# Tuning a nanobody against a bacterial protein

The target was a bacterial protein annotated as containing a large polyvalent protein associated domain, and the binder was a 118-residue nanobody. The structures and outcomes here all came from computer prediction, so real binding may differ. Residues are numbered sequentially along each chain, without an antibody numbering scheme.

Target: MTLNHVQERLINELMDYARKEYPEIRLGEITDSPSSSDHVWVIIKGIDWDDDDRVTDFTEYMSGKQEDVLVEYGYPISLMPVSMQ

Starting nanobody: QVQLVESGGGLVQAGGSLRLSCVVSGSVSRVYNMGWYRQAPGKQRELVAAIDGYGYPLYVDSVKGRFTISKDNAKKTVYLQMNSLKPEDTADYFCNLVFSNDRVQQVWGQGTQVTVSS

Structure prediction before any mutation:
Amino acid sequence: MTLNHVQERLINELMDYARKEYPEIRLGEITDSPSSSDHVWVIIKGIDWDDDDRVTDFTEYMSGKQEDVLVEYGYPISLMPVSMQ
Amino acid sequence: QVQLVESGGGLVQAGGSLRLSCVVSGSVSRVYNMGWYRQAPGKQRELVAAIDGYGYPLYVDSVKGRFTISKDNAKKTVYLQMNSLKPEDTADYFCNLVFSNDRVQQVWGQGTQVTVSS
């Protein structure tokens, strides 16, 4: 899939927001959902996501910002933390 | 309190199909995502597929077009339909749920073994 420039900017804004509390994260793969070409998944790497507290803290920290992006801009962007290797 | 029970694993020939089920027991107020992960011997657990609270699926490249994740909210069950299975799909498959009742929590199932013979 090809991201438009608004989607790219919003993903960068989400990563900037995330890095305020999680400075070591890295942007992984970006892919669309098979059921909706407008829905984008972003893989988040760089942290030991096997730690339940890290996953749950990250999810709680990011959920409001993701909802704000959806409401304000209409772009559904889902973040998926993936276990660090 | 919230528990996940996987089923549907087994031994299958290459090219075959299996359907994994993951039943959620307990009360869940909000689902952020559910997923299927797998772990082969000597390897790290890896994501296979996920589905968010809105029902949008995600697949890793190695399973796209072969695996389908779906959910049945009435049965509180998530499925992984695995078609065109390959020996490299052999692993323990684990269900995962990230949810919120009073706070965000994560739970894992005990796993179900999938073995694909050549």
């Amino acid at each position: 899939m090809t991201l438009n420039h608004v989607q790219e900017r919003l993903i960068n804004e989400l990563m900037d927001y995330a890095r305020k509390e999680y400075p070591e994260i890295r942007l992984g793969e970006i892919t669309d959902s098979p059921s909706s070409s407008d829905h984008v998944w972003v893989i988040i790497k760089g942290i030991d996501w096997d730690d339940d507290d890290r996953v749950t803290d990250f999810t709680e920290y990011m959920s409001g910002k993701q909802e704000d992006v959806l409401v304000e801009y209409g772009y559904p962007i889902s973040l998926m933390p993936v276990s660090m290797q | 309190q919230v528990q996940l029970v996987e089923s549907g694993g087994g031994l299958v020939q290459a090219g075959g199909s299996l359907r994994l089920s993951c039943v959620v027991s307990g009360s869940v107020s909000r689902v952020y995502n559910m997923g299927w992960y797998r772990q082969a011997p000597g390897k790290q657990r890896e994501l296979v597929a996920a589905i968010d609270g809105y029902g949008y699926p995600l697949y890793v490249d190695s399973v796209k077009g072969r695996f389908t994740i779906s959910k049945d909210n009435a049965k509180k069950t998530v499925y992984l339909q695995m078609n065109s299975l390959k020996p490299e799909d052999t692993a323990d498959y684990f269900c995962n749920l990230v949810f919120s009742n009073d706070r965000v929590q994560q739970v894992w199932g005990q796993g179900t073994q999938v073995t694909v013979s050549s």

The starting design laid CDR2 against the target's strands and a neighbouring loop. Binder Asp52 hydrogen-bonded to target His39 and Ser78, while binder Tyr56, Pro57, Leu58 and Tyr59 covered a patch including target Ser33, Pro34, Trp41 and Met80. Tyr32 in CDR1 and Val98, Val104 and Gln106 in CDR3 met a target helix around Thr59. Each variant was built on, and compared with, the best design so far, called the template.

1. P57L/Y59R lowered predicted affinity. In CDR2, Leu57 kept the backbone hydrogen bond to target Ser33 but lost the one to Trp41. The proline and tyrosine rings had both rested on target Pro34, and neither flexible replacement did, which may explain the decline.

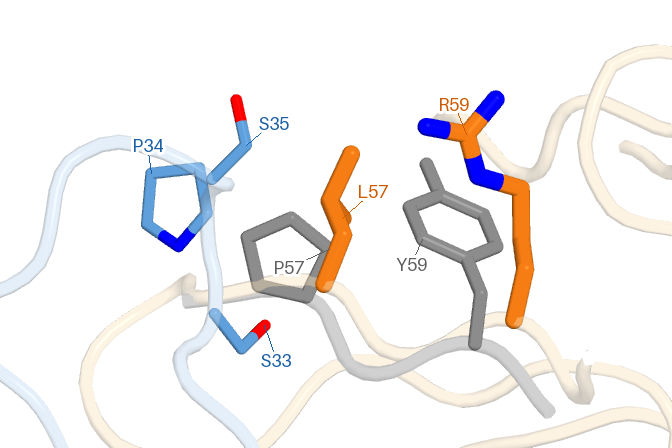
P57L/Y59R beside target Ser33, Pro34 and Ser35, with old side chains gray, new ones orange and target residues blue. Only one of the repeated predictions is pictured each time, with dashes for its possible hydrogen bonds; the text goes by what most predictions agree on, which may be fewer bonds.

2. D52W/Y56W was predicted to destabilize the complex severely, leaving no reliable binding mode. Binder Asp52 had bonded to target His39 and Ser78, with binder Tyr56 alongside. Two bulky indoles may have been too much for this polar patch.

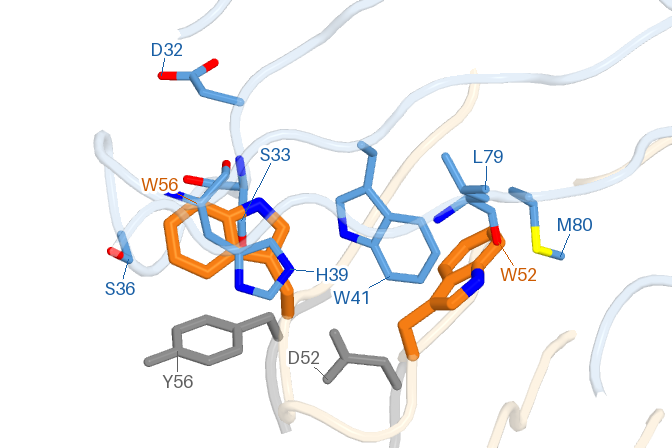
D52W/Y56W laid onto the earlier pose, near target Ser33, His39 and Trp41.

3. With A50S/Y56W/P57E, predicted affinity fell and the nanobody docked differently. Binder Ser50 bonded to target Ser35, and binder Trp56 lay against target His39, Leu70 and Pro76. Glu57 held none of the proline's contacts, so the new interactions came at the expense of established ones.

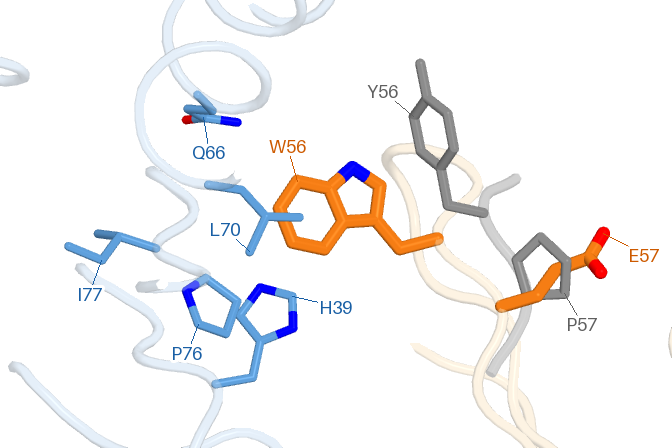
Y56W/P57E near target His39, Leu70 and Pro76, with the old binder laid onto the new pose.

4. R30S/Y32R, both in CDR1, sent predicted affinity sharply down, and the nanobody's placement became uncertain. Arg30 had only grazed target Glu67, whereas Tyr32 had leaned on target Thr59. Trading that ring for a flexible, charged chain is a plausible cause, although losing Arg30 could also have mattered.

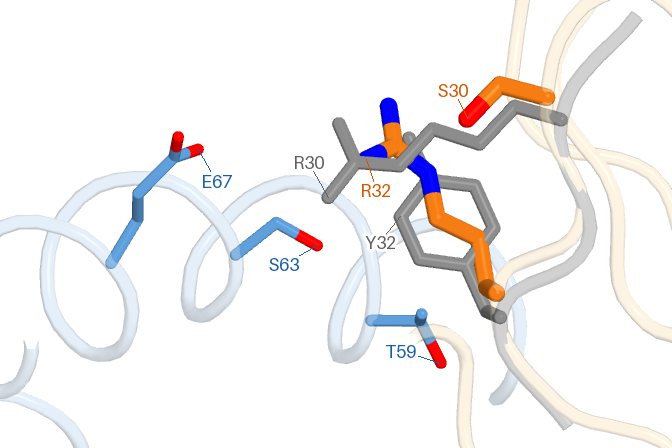
R30S/Y32R beside target Thr59, Ser63 and Glu67.

5. N33Y/D102G left predicted affinity about the same. Binder Tyr33 reached target Met80 and Val82, where asparagine had scarcely brushed Met80, while binder position 102 stayed clear of the target. CDR2 lost hydrogen bonds to target Ser78 and Trp41, perhaps cancelling the gain. The template stayed unchanged.

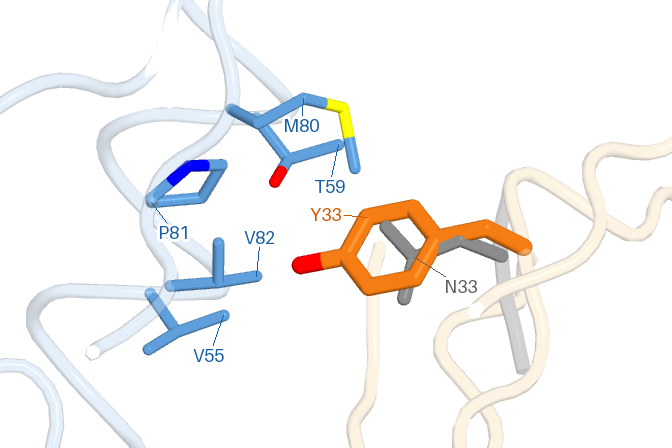
N33Y near target Met80, Pro81 and Val82.

6. Y32G/Y59W caused a large drop in predicted affinity, with no dependable docking. Glycine removed the ring that had met target Thr59, and tryptophan enlarged the one that had met target Pro34. Either change could have been responsible.

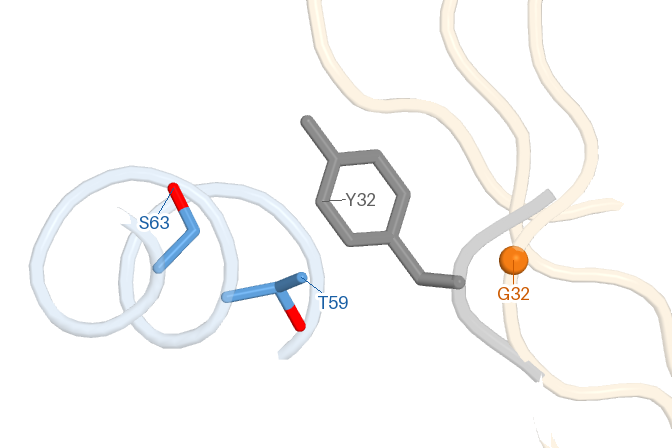
Y32G laid onto the earlier pose, beside target Thr59 and Ser63.

7. N33Y/L58W/V98I raised predicted affinity and became the template. Binder Tyr33 now nestled against target Trp41, Ser78 and Met80 and hydrogen-bonded to the Leu79 backbone, suiting a side chain with both a ring and a hydroxyl. Binder Trp58 spread across target Glu29, Trp41 and Ile43, where leucine had met Trp41 and Met80. Ile98, like valine, touched target Thr59. Since N33Y had brought no net gain alongside D102G, its value may have depended on its partners.

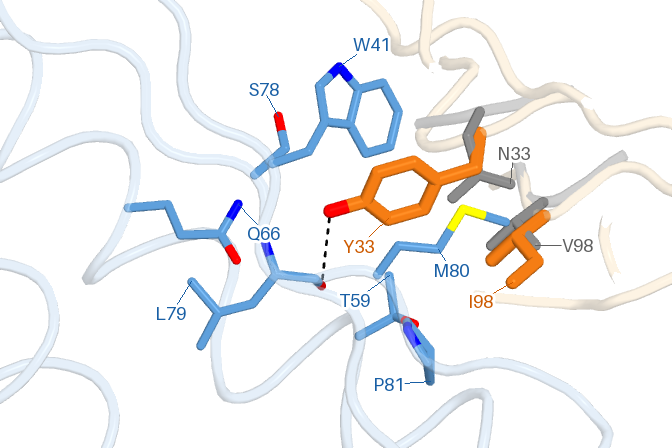
N33Y/V98I among target Trp41, Thr59, Leu79 and Met80.

8. Y56V/P57Y was predicted to weaken binding greatly. Binder Val56 exchanged target Ser36 for Ser33 and Trp41 while keeping His39. Tyr57 still covered target Pro34 and Ser35 but lacked the proline's backbone hydrogen bonds, suggesting that proline's rigidity had helped align CDR2. Binder Tyr33 also lost its bond to target Leu79.

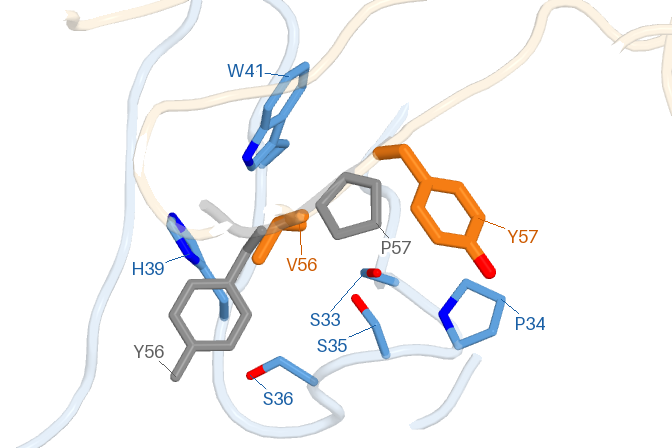
Y56V/P57Y beside target Ser33, Pro34, His39 and Trp41.

9. Predicted affinity declined with Y54F/Y56L/Y59L. Each CDR2 replacement gave something up: Phe54 lost target His39, Leu56 lost target Ser36, and Leu59 hardly reached target Pro34. Binder Asp52 also lost its bond to target His39. Purely hydrophobic side chains seemed a poorer match for this partly polar surface.

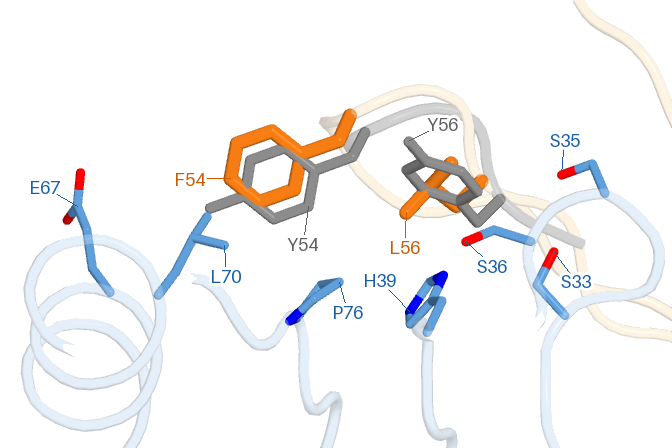
Y54F/Y56L near target Ser36, His39 and Leu70.

10. Y32H/P57M strongly destabilized the predicted complex, and no trustworthy arrangement emerged. Binder Tyr32 had spanned target Thr59 and Ser63, while binder Pro57 had bonded to target Ser33 and Trp41. A smaller ring and a looser backbone may have weakened both areas at once.

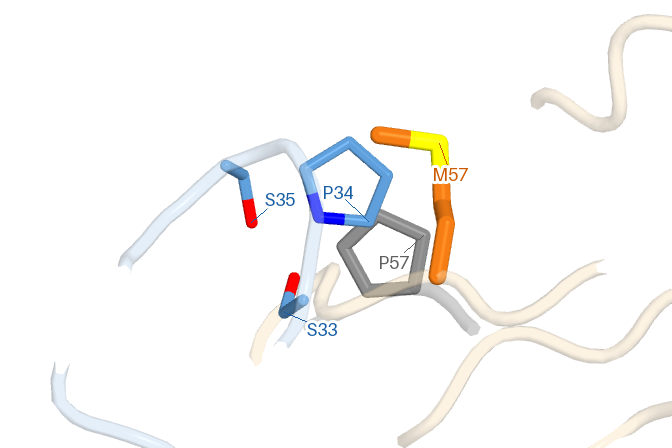
P57M beside target Ser33, Pro34 and Ser35.

11. For Y32W/Y33L, predicted affinity plunged and the binding mode was unresolved. Leucine had no hydroxyl with which to replace binder Tyr33's bond to target Leu79, and tryptophan may have fitted poorly against target Thr59 and Ser63.

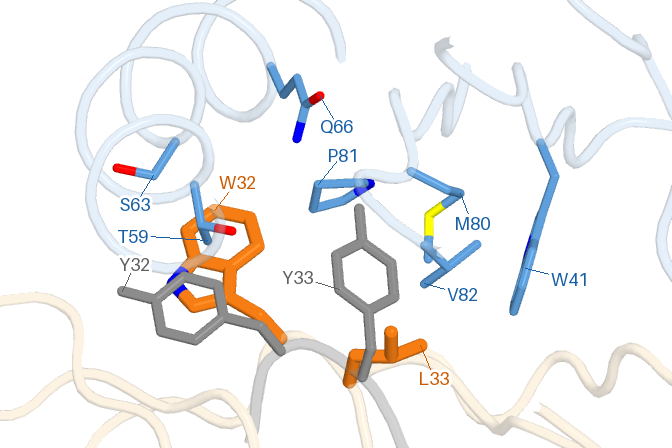
Y32W/Y33L near target Trp41, Thr59, Ser63 and Met80.

12. Y54W/Y56T brought a steep fall in predicted affinity, without a credible docked position. The two CDR2 tyrosines had shared target His39, also reaching Leu70 and Ser36 respectively. Enlarging one and shortening the other probably spoiled that fit.

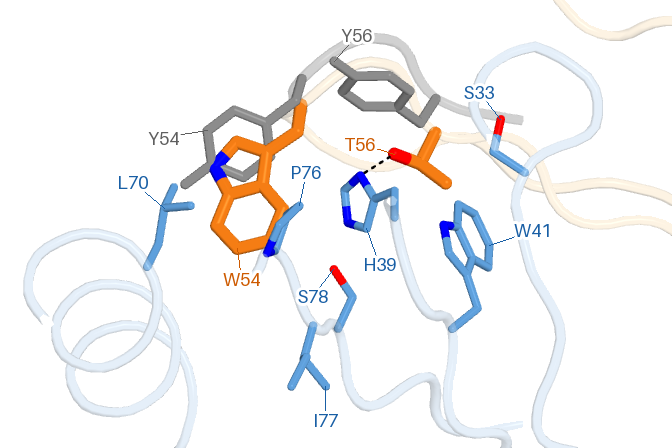
Y54W/Y56T near target His39, Trp41 and Leu70.

13. Y32H/I98V was predicted to destabilize the complex. Both smaller side chains still met target Thr59, but binder His32 no longer reached Ser63. Binder Tyr33 lost its contact with target Trp41 and its bond to Leu79, so its neighbours may have been helping to position it.

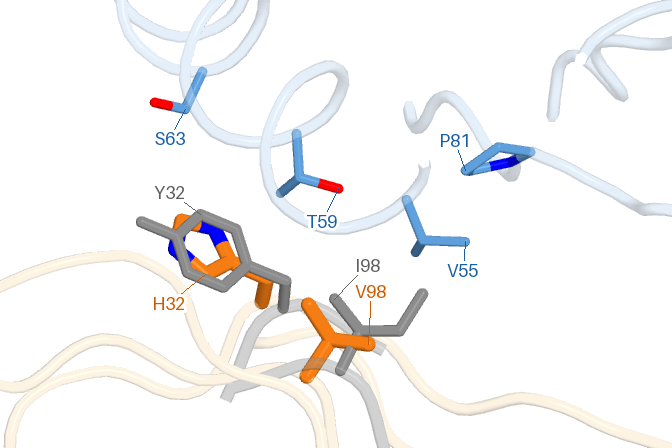
Y32H/I98V beside target Thr59 and Ser63.

14. With D102G/Q106M in CDR3, predicted affinity rose, and both mutations were carried forward. Binder Gln106 had hydrogen-bonded to the target's Asp52. Methionine instead lay along target Trp49, Asp52 and Val55, and binder Trp108 also met Trp49. Covering this largely hydrophobic patch plausibly outweighed the lost bond, though Gly102, still away from the target, may have contributed.

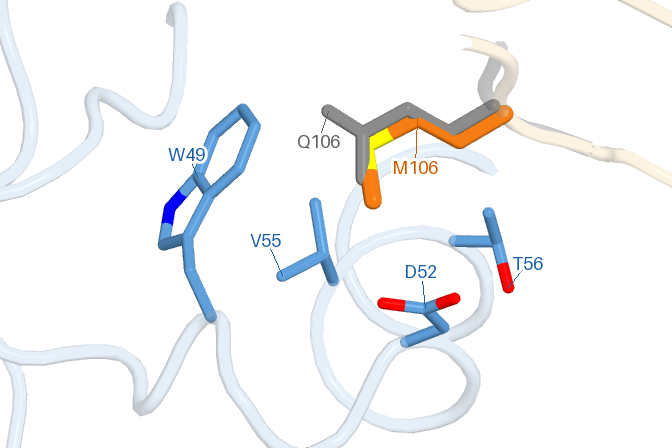
Q106M beside target Trp49, Asp52 and Val55.

15. G53S/R103G was predicted to stabilize the complex and became the next template. Neither position, in CDR2 and CDR3 respectively, made lasting contact with the target before or after, and binder Val104 lost touch with target Thr59. The contacts did not explain the gain.

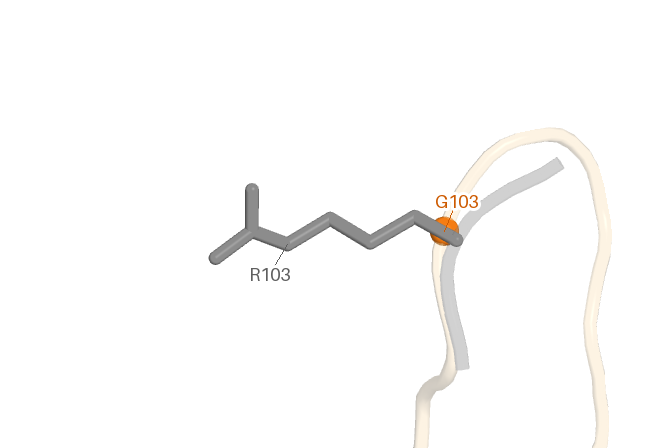
R103G, with no target residue close enough to be drawn.

16. Y54F/M106W cut predicted affinity substantially. Binder Phe54 again lost target His39, and binder Trp106 kept target Trp49 and Val55 but lost the target's Asp52. Framework Tyr37 gave up its hydrogen bond to the target Ser83 backbone, possibly because the rigid indole fitted less easily than methionine.

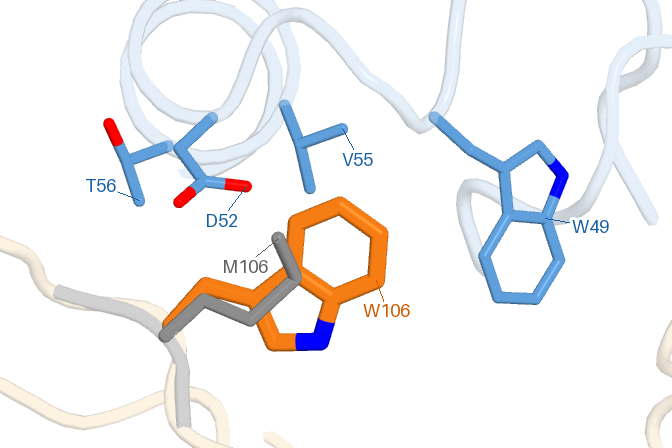
M106W beside target Trp49, Asp52 and Val55.

17. Y33N/Y56H/W58L made predicted affinity fall a long way and shifted the nanobody. Restoring binder Asn33 erased the bond to target Leu79 and nearly all the surrounding packing, while restoring Leu58 gave up target Ile43. Binder His56 kept target Ser36 and His39, so the two reversions were the likelier cause.

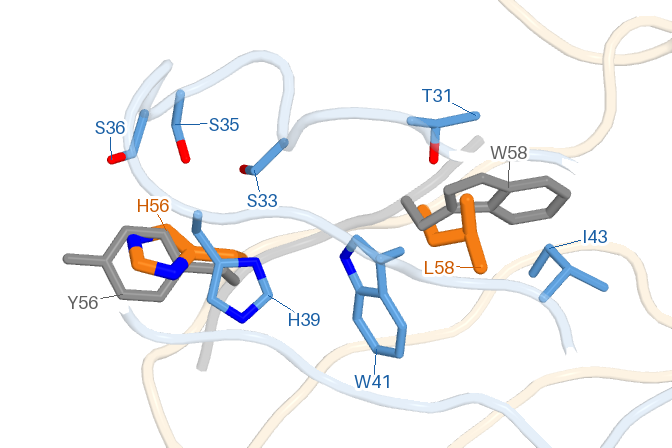
Y56H/W58L near target Ser36, His39, Trp41 and Ile43.

18. Y33W/Y59H was predicted to be strongly destabilizing. Binder Tyr33 had fitted among target Trp41, Thr59, Met80 and Pro81, but tryptophan kept only Met80 and made no bond to Leu79. Binder His59 only skimmed target Pro34. Aromatic character alone did not appear sufficient.

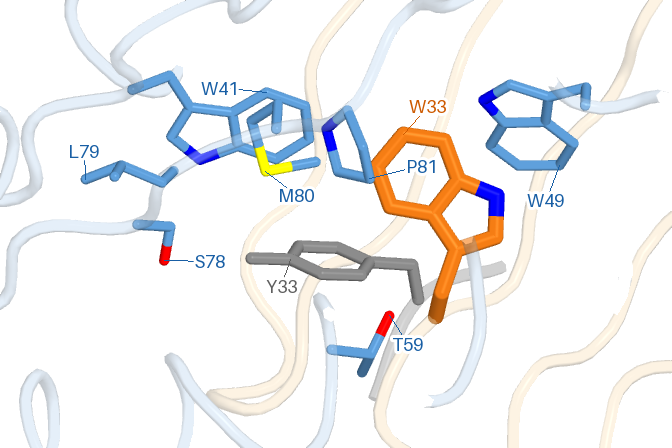
Y33W among target Trp41, Thr59, Leu79, Met80 and Pro81.

The best design was variant 15, which carried N33Y/G53S/L58W/V98I/D102G/R103G/Q106M. Its predicted affinity was far above that of the starting design, and its interface was modelled with confidence.

Final nanobody: QVQLVESGGGLVQAGGSLRLSCVVSGSVSRVYYMGWYRQAPGKQRELVAAIDSYGYPWYVDSVKGRFTISKDNAKKTVYLQMNSLKPEDTADYFCNLIFSNGGVQMVWGQGTQVTVSS

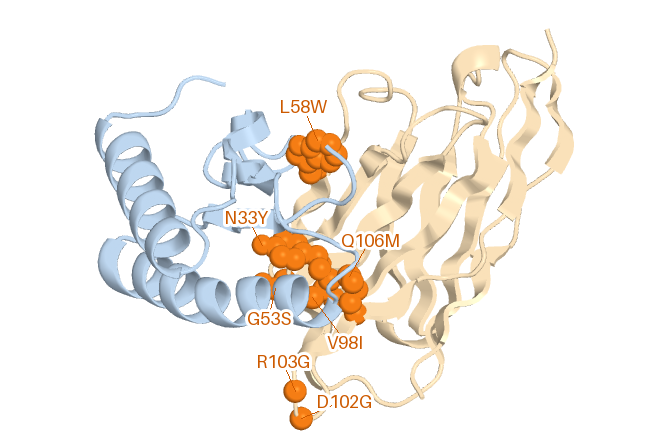
The final complex, with the target pale blue, the binder pale orange and side chains that differ from the start shown as orange spheres.

Because mutations always came in groups, the preferences at single positions remain inferences. At the centre, the predictions favored tyrosine at binder position 33, filling the space by target Trp41 and Met80 and bonding to the Leu79 backbone. Beside it, they favored Trp58 over target Trp41 and Ile43. Along the helix, they favored binder Tyr32 and Ile98 at target Thr59, and a flexible hydrophobic side chain, Met106, by target Trp49 and Val55. Binder Arg30 formed a salt bridge with target Glu67 in the final model.

In CDR2, the predictions favored keeping a small polar Asp52 for target Ser78, Tyr54 and Tyr56 around target His39, and Pro57 and Tyr59 at target Pro34. Glycine was accepted at binder positions 102 and 103, away from the target. The changes to avoid were replacing Pro57 or the interface tyrosines, even with other aromatics, and adding bulk indiscriminately: every variant with tryptophan at binder position 32, 33, 52, 54, 56, 59 or 106 was predicted to bind more weakly.